# A nanobody against the helices and loops of ribosomal protein uL4

Burying a nonpolar side chain is usually favorable, whereas stripping water from a charged one carries a cost. The site considered here, on large ribosomal subunit protein uL4 from Campylobacter curvus, posed both issues at once, with aliphatic and aromatic residues lying among charged ones. All structures and binding effects described below were computed, and none was measured.

Target sequence: MSKILVLNDKFENSGELELPASYAEVNPHNLYLYVKSYLAGMRANTAHTKSRAYVSGGGKKPWRQKGRGGARAGSTRTNVWVGGAVAFGPTNEKNYFQKVNKKQKRLALECALAQKAEAGKLFAVDSLAVESGKTKDAAKIIEALNLRDALIVKDLLDDKTLLAFRNMANCYVVDASEVNAYLVSVFSSVIVEKAVLQTITKEG

Starting nanobody: QLQLVESGGGLVQAGGSMRLSCAASGTSAIIEMGWHRQAPGKQRELVAKIEILFPEYDDSVKGRFTISRDNTKNTVYLQMNSLKVEDTAVYYCAAVIFPRPDELYWGQGTQVTVSS

Backbone model:
């Protein structure tokens, strides 16, 4: 059953959408290969960073993985994970992940989305925003849905929503450029804005 | 803070079966859960793990042990069949949480004793 649970403005179930039926037919081996490659890249980057810092004394780049309102951005270092952004920074050593071709990445994402939908843990909403920037307001959304943890996929990242979720250990916020099959699989639930969902399923 | 609680260990005859359970407390997303064991006088070794959705097994237990994970309860299980005296060890639950793939969290361990 590959259905997406639609949420209204009060984050209550208000309908369903369907994923393309072909998504549930993707061989899980595609997801396996993607996840294995992704994790190998993360571990190689961590080892490289430690080696560089130990030998050279400097993984001291201030590049973006700290504090840019984004729960994403770079590996350094360093500013290890604050919302996860640091672990994914680009270096030449990360090319292991980039060698997975576009078709493999897409098949893995389709499989991951179908598995989440089958579990009843794939949610769609028109907009998820926390205009106050306060963590208690972000937590109310997750508590209303009775979710243990959630990946939140937004069309446009805004600073107040990122700030609101930054201190929640059980949530991670990304946009369409960052979402991938690994992230969809790691979190027990996924809340996606409809505009992003239409984009990622149209390229199907 | 993540805490791991094992249960299900004890004494069993060779050829028998036993099921271990490990429940993870906390709300963090979990990358990996698995089991390691340490026999007297030996180093701790991986038995089985499930990374995301995908199990891996040490060769010595393939075909006899099955790892599974209940995502709704954040619980991992190890079904151990055709037990041998050589499987006698303290079995430790282990987990890795998002986003740090190299940091292991450990349980207290549960004794499994296989008698001949």
């Amino acid at each position: 059953m590959s259905k997406i649970l639609v949420l209204n403005d009060k984050f209550e179930n208000s309908g369903e959408l369907e994923l393309p039926a072909s998504y549930a037919e993707v061989n899980p081996h595609n997801l396996y290969l993607y996840v294995k490659s992704y994790l190998a890249g993360m571990r190689a980057n961590t080892a490289h960073t430690k080696s560089r810092a130990y030998v050279s004394g400097g993984g001291k780049k201030p590049w973006r993985q700290k504090g840019r309102g984004g729960a994403r951005a770079g590996s350094t270092r360093t500013n290890v994970w604050v919302g996860g952004a640091v672990a994914f920074g680009p270096t030449n050593e990360k090319n292991y992940f980039q060698k997975v071709n576009k078709k493999q990445k897409r098949l893995a994402l389709e499989c991951a989305l179908a598995q989440k939908a089958e579990a009843g843990k794939l949610f769609a909403v028109d907009s998820l925003a926390v205009e106050s920037g306060k963590t208690k307001d972000a937590a109310k959304i997750i508590e209303a849905l009775n979710l243990r943890d959630a990946l939140i996929v937004k069309d446009l990242l805004d600073d107040k929503t990122l700030l609101a979720f930054r201190n929640m250990a059980n949530c991670y916020v990304v946009d369409a450029s960052e979402v991938n099959a690994y992230l969809v699989s790691v979190f027990s639930s996924v809340i996606v804005e409809k505009a992003v969902l239409q984009t990622i399923t149209k390229e199907g | 803070q993540l805490q791991l609680v094992e249960s299900g260990g004890g004494l069993v005859q060779a050829g028998g079966s036993m099921r271990l359970s490990c429940a993870a407390s906390g709300t963090s997303a979990i990358i990996e859960m698995g089991w390691h064991r340490q026999a007297p006088g030996k180093q701790r070794e991986l038995v089985a793990k499930i990374e995301i959705l995908f199990p891996e097994y040490d060769d010595s237990v393939k075909g006899r042990f099955t790892i599974s994970r209940d995502n709704t309860k954040n619980t991992v299980y190890l079904q151990m069949n055709s037990l041998k005296v050589e499987d006698t060890a303290v079995y430790y639950c282990a987990a890795v949480i998002f986003p740090r793939p190299d940091e292991l969290y450990w349980g207290q361990g549960t004794q499994v004793t296989v008698s001949s």

Numbering runs sequentially along each chain and follows no antibody scheme. Each candidate was made from, and compared with, the best design up to that point, the incumbent.

## CDR1 and CDR2 across the site

The first candidate carried proline in place of Ala29, isoleucine in place of Leu53 and valine in place of Phe54, which together were predicted to render the nanobody a more potent binder. In CDR1, Ala29 had rested on the target's Val186 and Phe187, whereas proline met Asp149, Asn170 and Phe187. In CDR2, Leu53 had only grazed the surface, and Phe54 had covered target Leu31 and Tyr32. Ile53 now took over that pair, while Val54 lay along the target's helical Tyr32, Val35, Lys36 and Leu39.

Broader coverage of this helix may have helped, but the nanobody also docked differently, and no single mutation could take the credit. All three were carried forward.

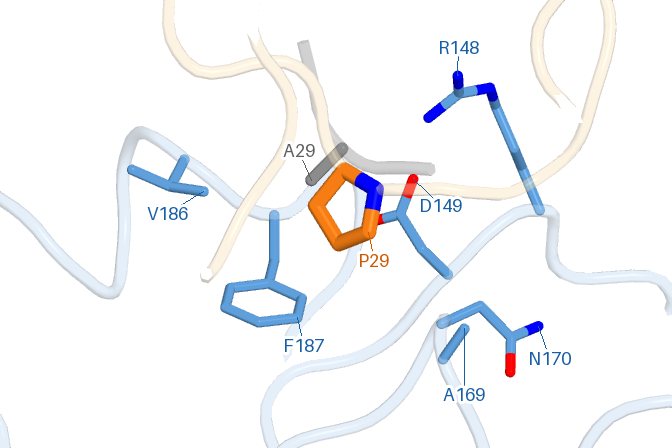
Proline (orange) in place of Ala29 (gray), with target residues including Asp149, Asn170, Val186 and Phe187 in blue. Here and below, any dashes link polar atoms that lie close in one sampled model; the discussion ignores those that don't recur across predictions.

## The base of CDR3 and the CDR2 edge

Valine in place of Leu104 was expected to make binding no different. The leucine, in CDR3, had no stable partner, and the valine reached target Arg68 in a shifted pose. Hydrogen bonds appeared elsewhere, but a salt bridge from binder Glu56 to target Arg43 disappeared, suggesting an even trade. The incumbent stayed.

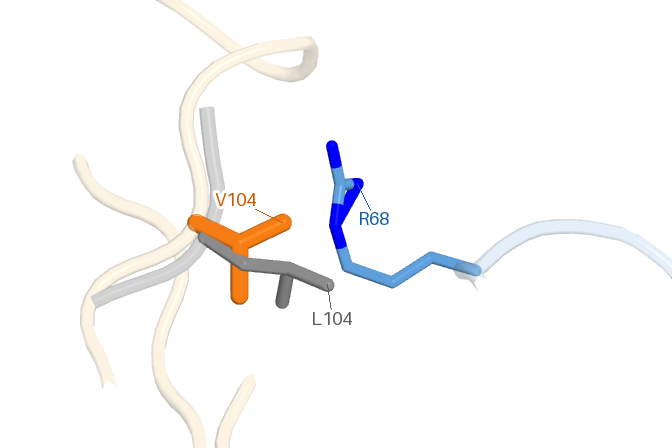
Valine in place of Leu104 beside target Arg68, with the old binder superposed on the new pose.

Modelled with phenylalanine back in place of Val54, the nanobody seemed no different as a binder. The ring touched target Leu31, Tyr32 and Val35, giving up valine's contacts with Lys36 and Leu39. This helical surface apparently accepted either hydrophobic shape, and Val54 was retained.

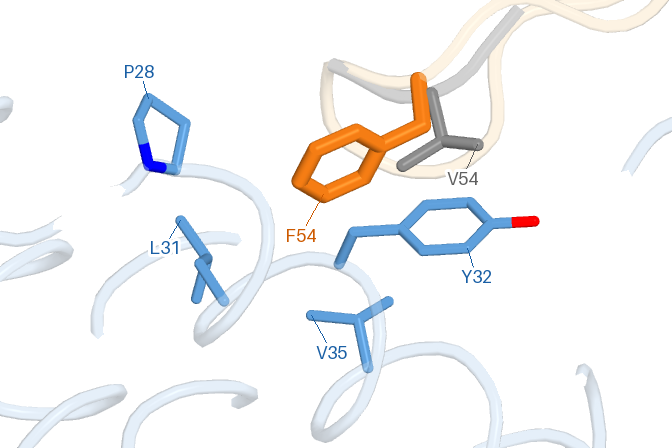
Phenylalanine in place of Val54 near target Leu31, Tyr32 and Val35, with the old binder overlaid on the new pose.

## CDR3 beside the target's strand

With phenylalanine in place of Pro99, predicted affinity increased over the incumbent's. Proline had made no persistent contact, whereas the ring lay against target Ala169, Asn170 and Tyr172, where a loop runs into a strand. Binder Ile31 also gained contact with target Val186. The benefit could have come from the newly covered surface or from freeing the backbone of proline's constraint. This candidate became the incumbent.

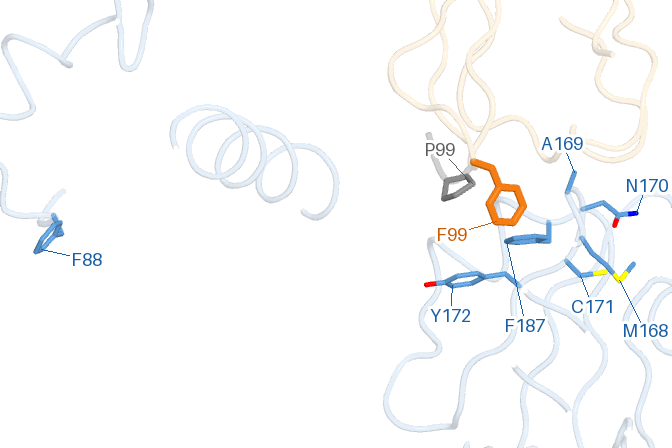
Phenylalanine in place of Pro99, with target residues including Ala169, Asn170 and Tyr172.

## CDR2 between the helices

Computed binding with leucine in place of Ser28, valine in place of Ile52 and tyrosine in place of Ile53 was on par with the incumbent's. Leu28 settled against target Ala169, which serine had only brushed. Tyr53 hydrogen-bonded to target Gln115 and Ser185 but left Tyr32, and Val52 lacked isoleucine's contact with target Val186. New hydrogen bonds must repay the loss of water, which may be why these brought no net gain. The set was not kept.

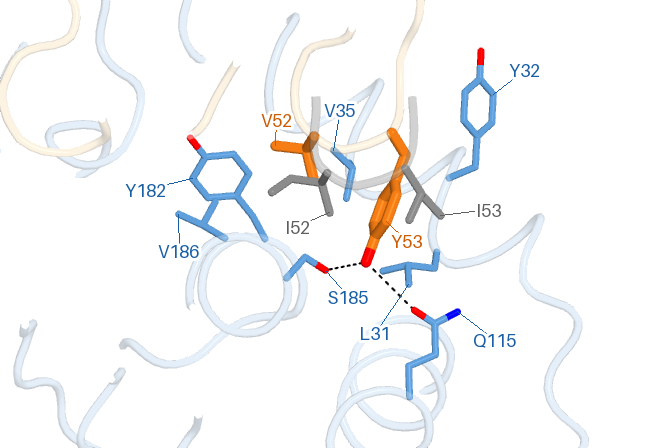
Tyrosine in place of Ile53 and valine in place of Ile52, among target residues including Leu31, Val35, Gln115, Tyr182 and Ser185.

The model estimated that valine in place of Ile52, on its own, boosted binding slightly. Valine kept isoleucine's contacts with target Val35, Tyr182 and Val186 and added Ser185. Hydrogen bonds also formed from binder Ser28 to the target's Ala169 backbone and from framework Asn71 to target Arg148. Shedding a carbon perhaps let the loop seat more comfortably between the helices. Val52 was carried forward.

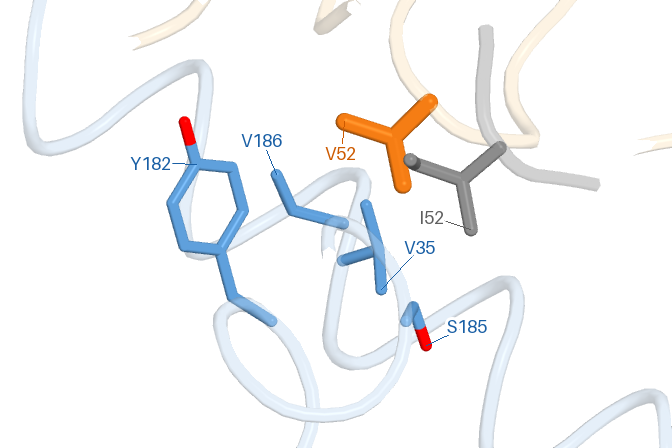
Valine in place of Ile52, with target Val35, Tyr182, Ser185 and Val186.

## Around CDR3 and CDR1

Arginine in place of Pro101 rendered the binder neither more nor less potent in the prediction. Unlike the proline, which had no lasting contact in the incumbent, arginine lay against target Trp81 and Pro90 and hydrogen-bonded to Tyr182 and the Pro90 backbone. Binder Ile53 and Phe99, however, lost target Tyr32 and Asn170 respectively, possibly cancelling the gain. Pro101 stayed.

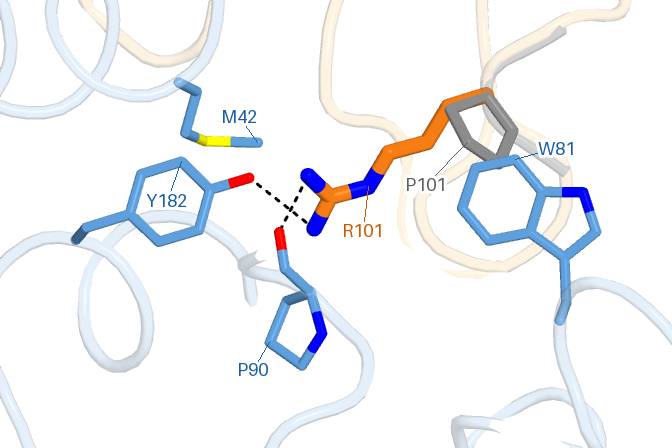
Arginine in place of Pro101 near target Trp81, Pro90 and Tyr182, with the old binder superposed on the new pose.

Putting glutamate in place of Gly26 was expected to leave binding unchanged. Both residues merely skimmed target Arg148, so the added negative charge found no salt bridge despite having a positive neighbor. Glycine was retained.

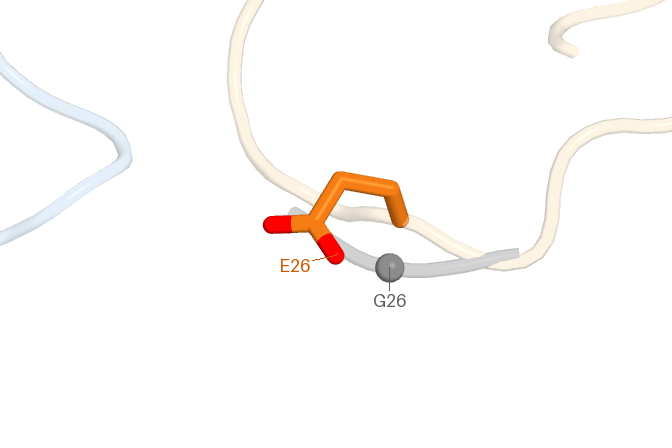
Glutamate in place of Gly26, with the old binder overlaid on the new pose and no target residue near enough to draw.

The candidate with alanine in place of Val96, threonine in place of Ile97 and histidine in place of Phe99 seemed, as modelled, to bind no differently. Neither Val96 nor Ile97 had engaged the target; Ala96 only brushed target Arg52, and Thr97 remained unengaged. His99 kept phenylalanine's contacts with target Ala169 and Tyr172 and hydrogen-bonded to the backbones of Ala71 and Cys171. A polar ring thus appeared acceptable in this combination, but the incumbent stood.

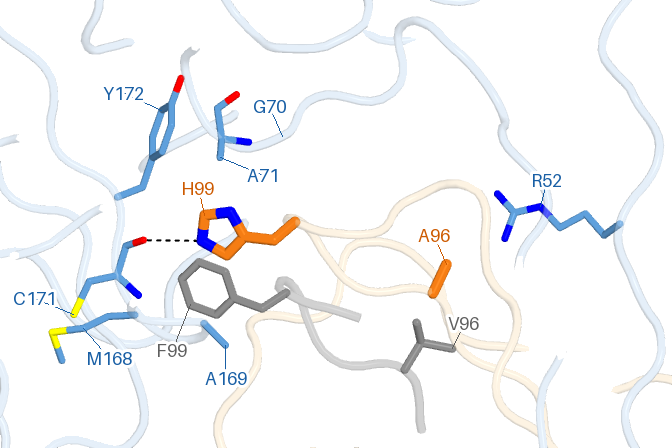
Histidine in place of Phe99 and alanine in place of Val96, with target residues including Arg52, Ala71, Ala169, Cys171 and Tyr172.

Predicted affinity was maintained with leucine in place of Glu32. This CDR1 glutamate had paired with target Arg43 in the starting design but had no regular partner in the incumbent. Leucine found target Ala85 and Phe88, while the shifted pose broke the salt bridge from binder Glu51 to target Arg43. New nonpolar contact seemed to come at the expense of existing interactions, and the mutation was dropped.

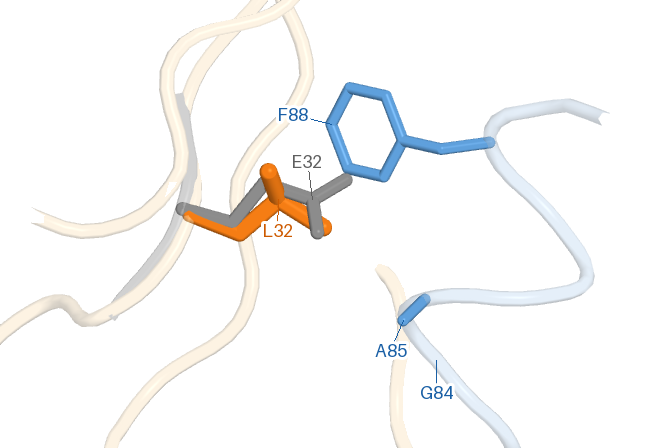
Leucine in place of Glu32 near target Gly84, Ala85 and Phe88, with the old binder superposed on the new pose.

With valine in place of Glu32, computed binding was likewise level with the incumbent's. Valine also reached target Phe88, and as with leucine, binder Pro29 lost target Asn170 and binder Ile53 lost target Tyr32. Neither hydrophobic replacement offered an advantage, so glutamate remained.

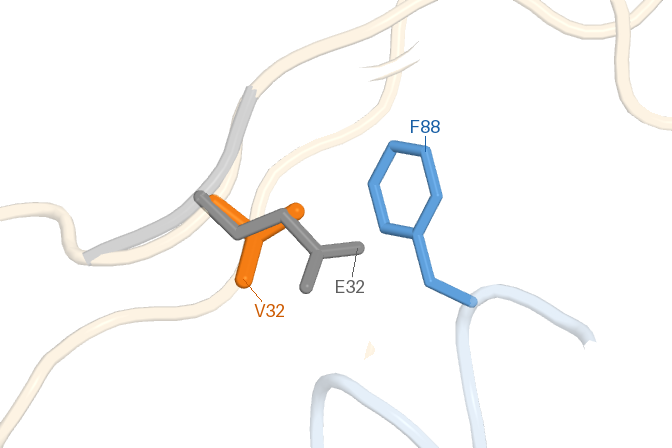
Valine in place of Glu32 beside target Phe88, with the old binder overlaid on the new pose.

## The helical face under CDR2

The model estimated that tyrosine in place of Val52 diminished binding greatly. Of valine's target partners, tyrosine kept only Ser185, abandoning Val35, Tyr182 and Val186 for Leu31 and a hydrogen bond to Gln115. Given valine's slight edge over isoleucine, the likeliest reading was a hydrophobic recess too small for the ring. Val52 stayed.

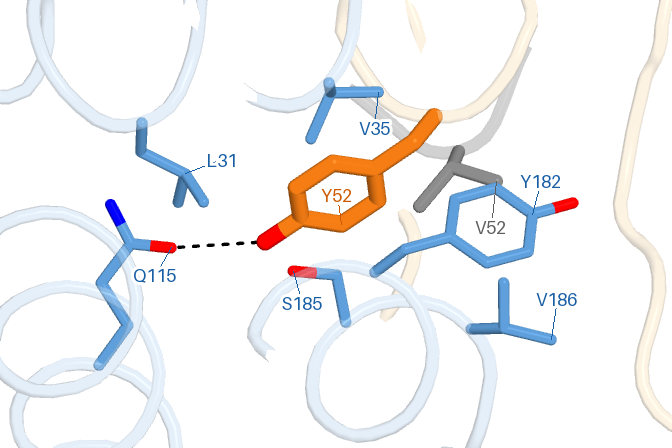
Tyrosine in place of Val52, with target Leu31, Val35, Gln115, Tyr182, Ser185 and Val186.

Tyrosine in place of Val54 was predicted to render the binder less potent. It still touched target Tyr32, Lys36 and Leu39 but lost Val35, and target Arg43 switched its salt bridge from binder Glu51 to Glu56. Since phenylalanine had been tolerated here in an earlier incumbent, bulk alone was an unlikely cause; the hydroxyl may have disfavored the placement that phenylalanine adopted. Valine was kept.

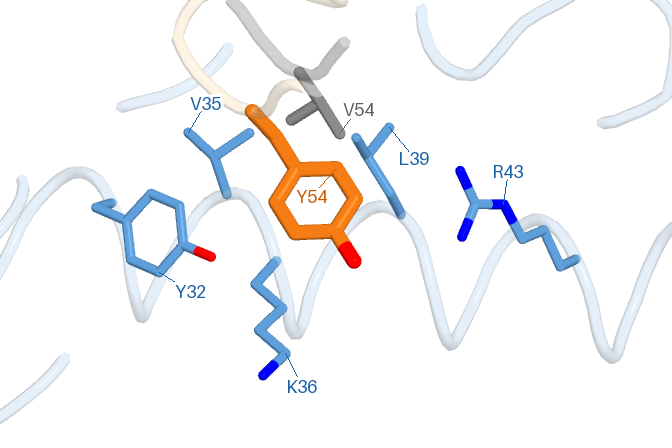
Tyrosine in place of Val54, with target Tyr32, Val35, Lys36, Leu39 and Arg43.

## The target loop at Ala169 and Asn170

Leucine in place of Pro29 was expected to make binding weaker. Leucine kept target Asp149 and Phe187, exchanged Asn170 for Val186, and made a backbone-to-backbone hydrogen bond with Ala169. Its neighbors suffered, though: binder Thr27 left target Arg148 and Asn170, and binder Ser28 lost its hydrogen bond. Proline's rigidity may have held this stretch of CDR1 in position, and it was retained.

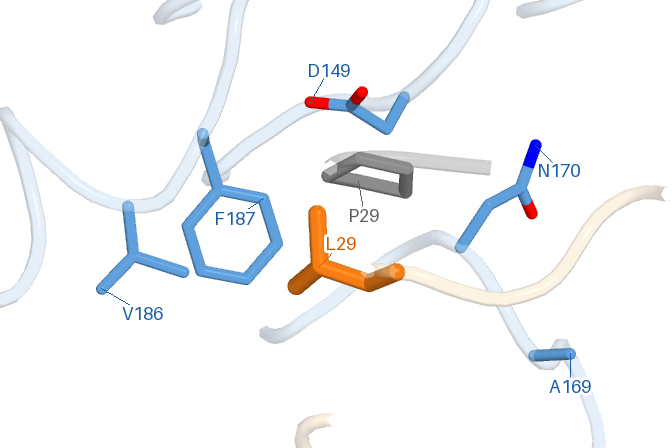
Leucine in place of Pro29, with target Asp149, Ala169, Asn170, Val186 and Phe187.

Modelled with threonine in place of Phe99, the nanobody seemed to bind about as well as the incumbent. Threonine touched target Gly58 and Ala169, without the ring's contacts to Asn170 and Tyr172. The earlier gain at this position may therefore have owed more to removing proline than to adding an aromatic group. The incumbent was unchanged.

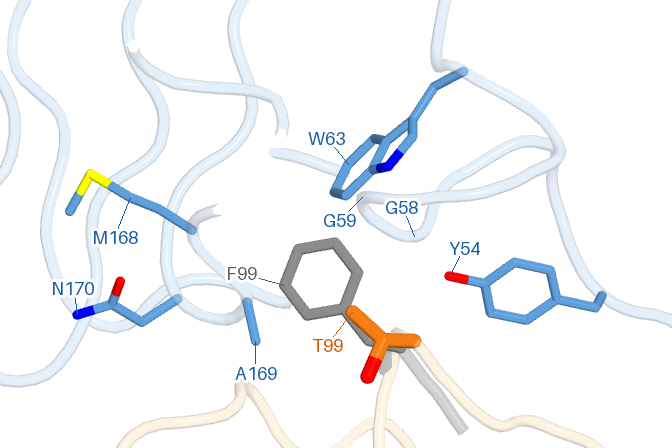
Threonine in place of Phe99, with target residues including Gly58, Ala169 and Asn170.

## The whole interface

The best design carried Pro29, Val52, Ile53, Val54 and Phe99. It was predicted to bind far better than the starting nanobody, and its interface was modelled with confidence.

Final sequence: QLQLVESGGGLVQAGGSMRLSCAASGTSPIIEMGWHRQAPGKQRELVAKIEVIVPEYDDSVKGRFTISRDNTKNTVYLQMNSLKVEDTAVYYCAAVIFFRPDELYWGQGTQVTVSS

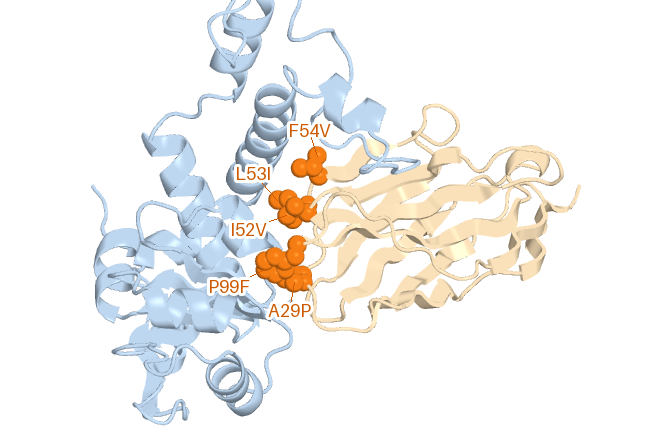
The final complex, with the target pale blue, the binder pale orange and the side chains that differ from the start as orange spheres.

Against this target, the predictions favored a compact, hydrophobic CDR2. Binder position 52 did best with valine against target Val35, Tyr182, Ser185 and Val186, while Ile53 and Val54 covered the target helix from Leu31 to Leu39, with phenylalanine an acceptable alternative at 54. In CDR1 they favored proline at 29, beside target Asp149, Asn170 and Phe187. Position 99 in CDR3 was more permissive, accepting phenylalanine, threonine or, alongside other mutations, histidine.

Binder Phe98 covered target Tyr172, Leu183, Val186 and Phe187, and binder Glu51 paired with target Arg43. An aromatic and an acidic side chain looked well suited to those places, although neither was varied.

The predictions argued most strongly against tyrosine at binder position 52, and also against tyrosine at 54, leucine at 29 and proline at 99. The mutations tried at 26, 32, 101 and 104 brought no predicted benefit, even when they created new contacts.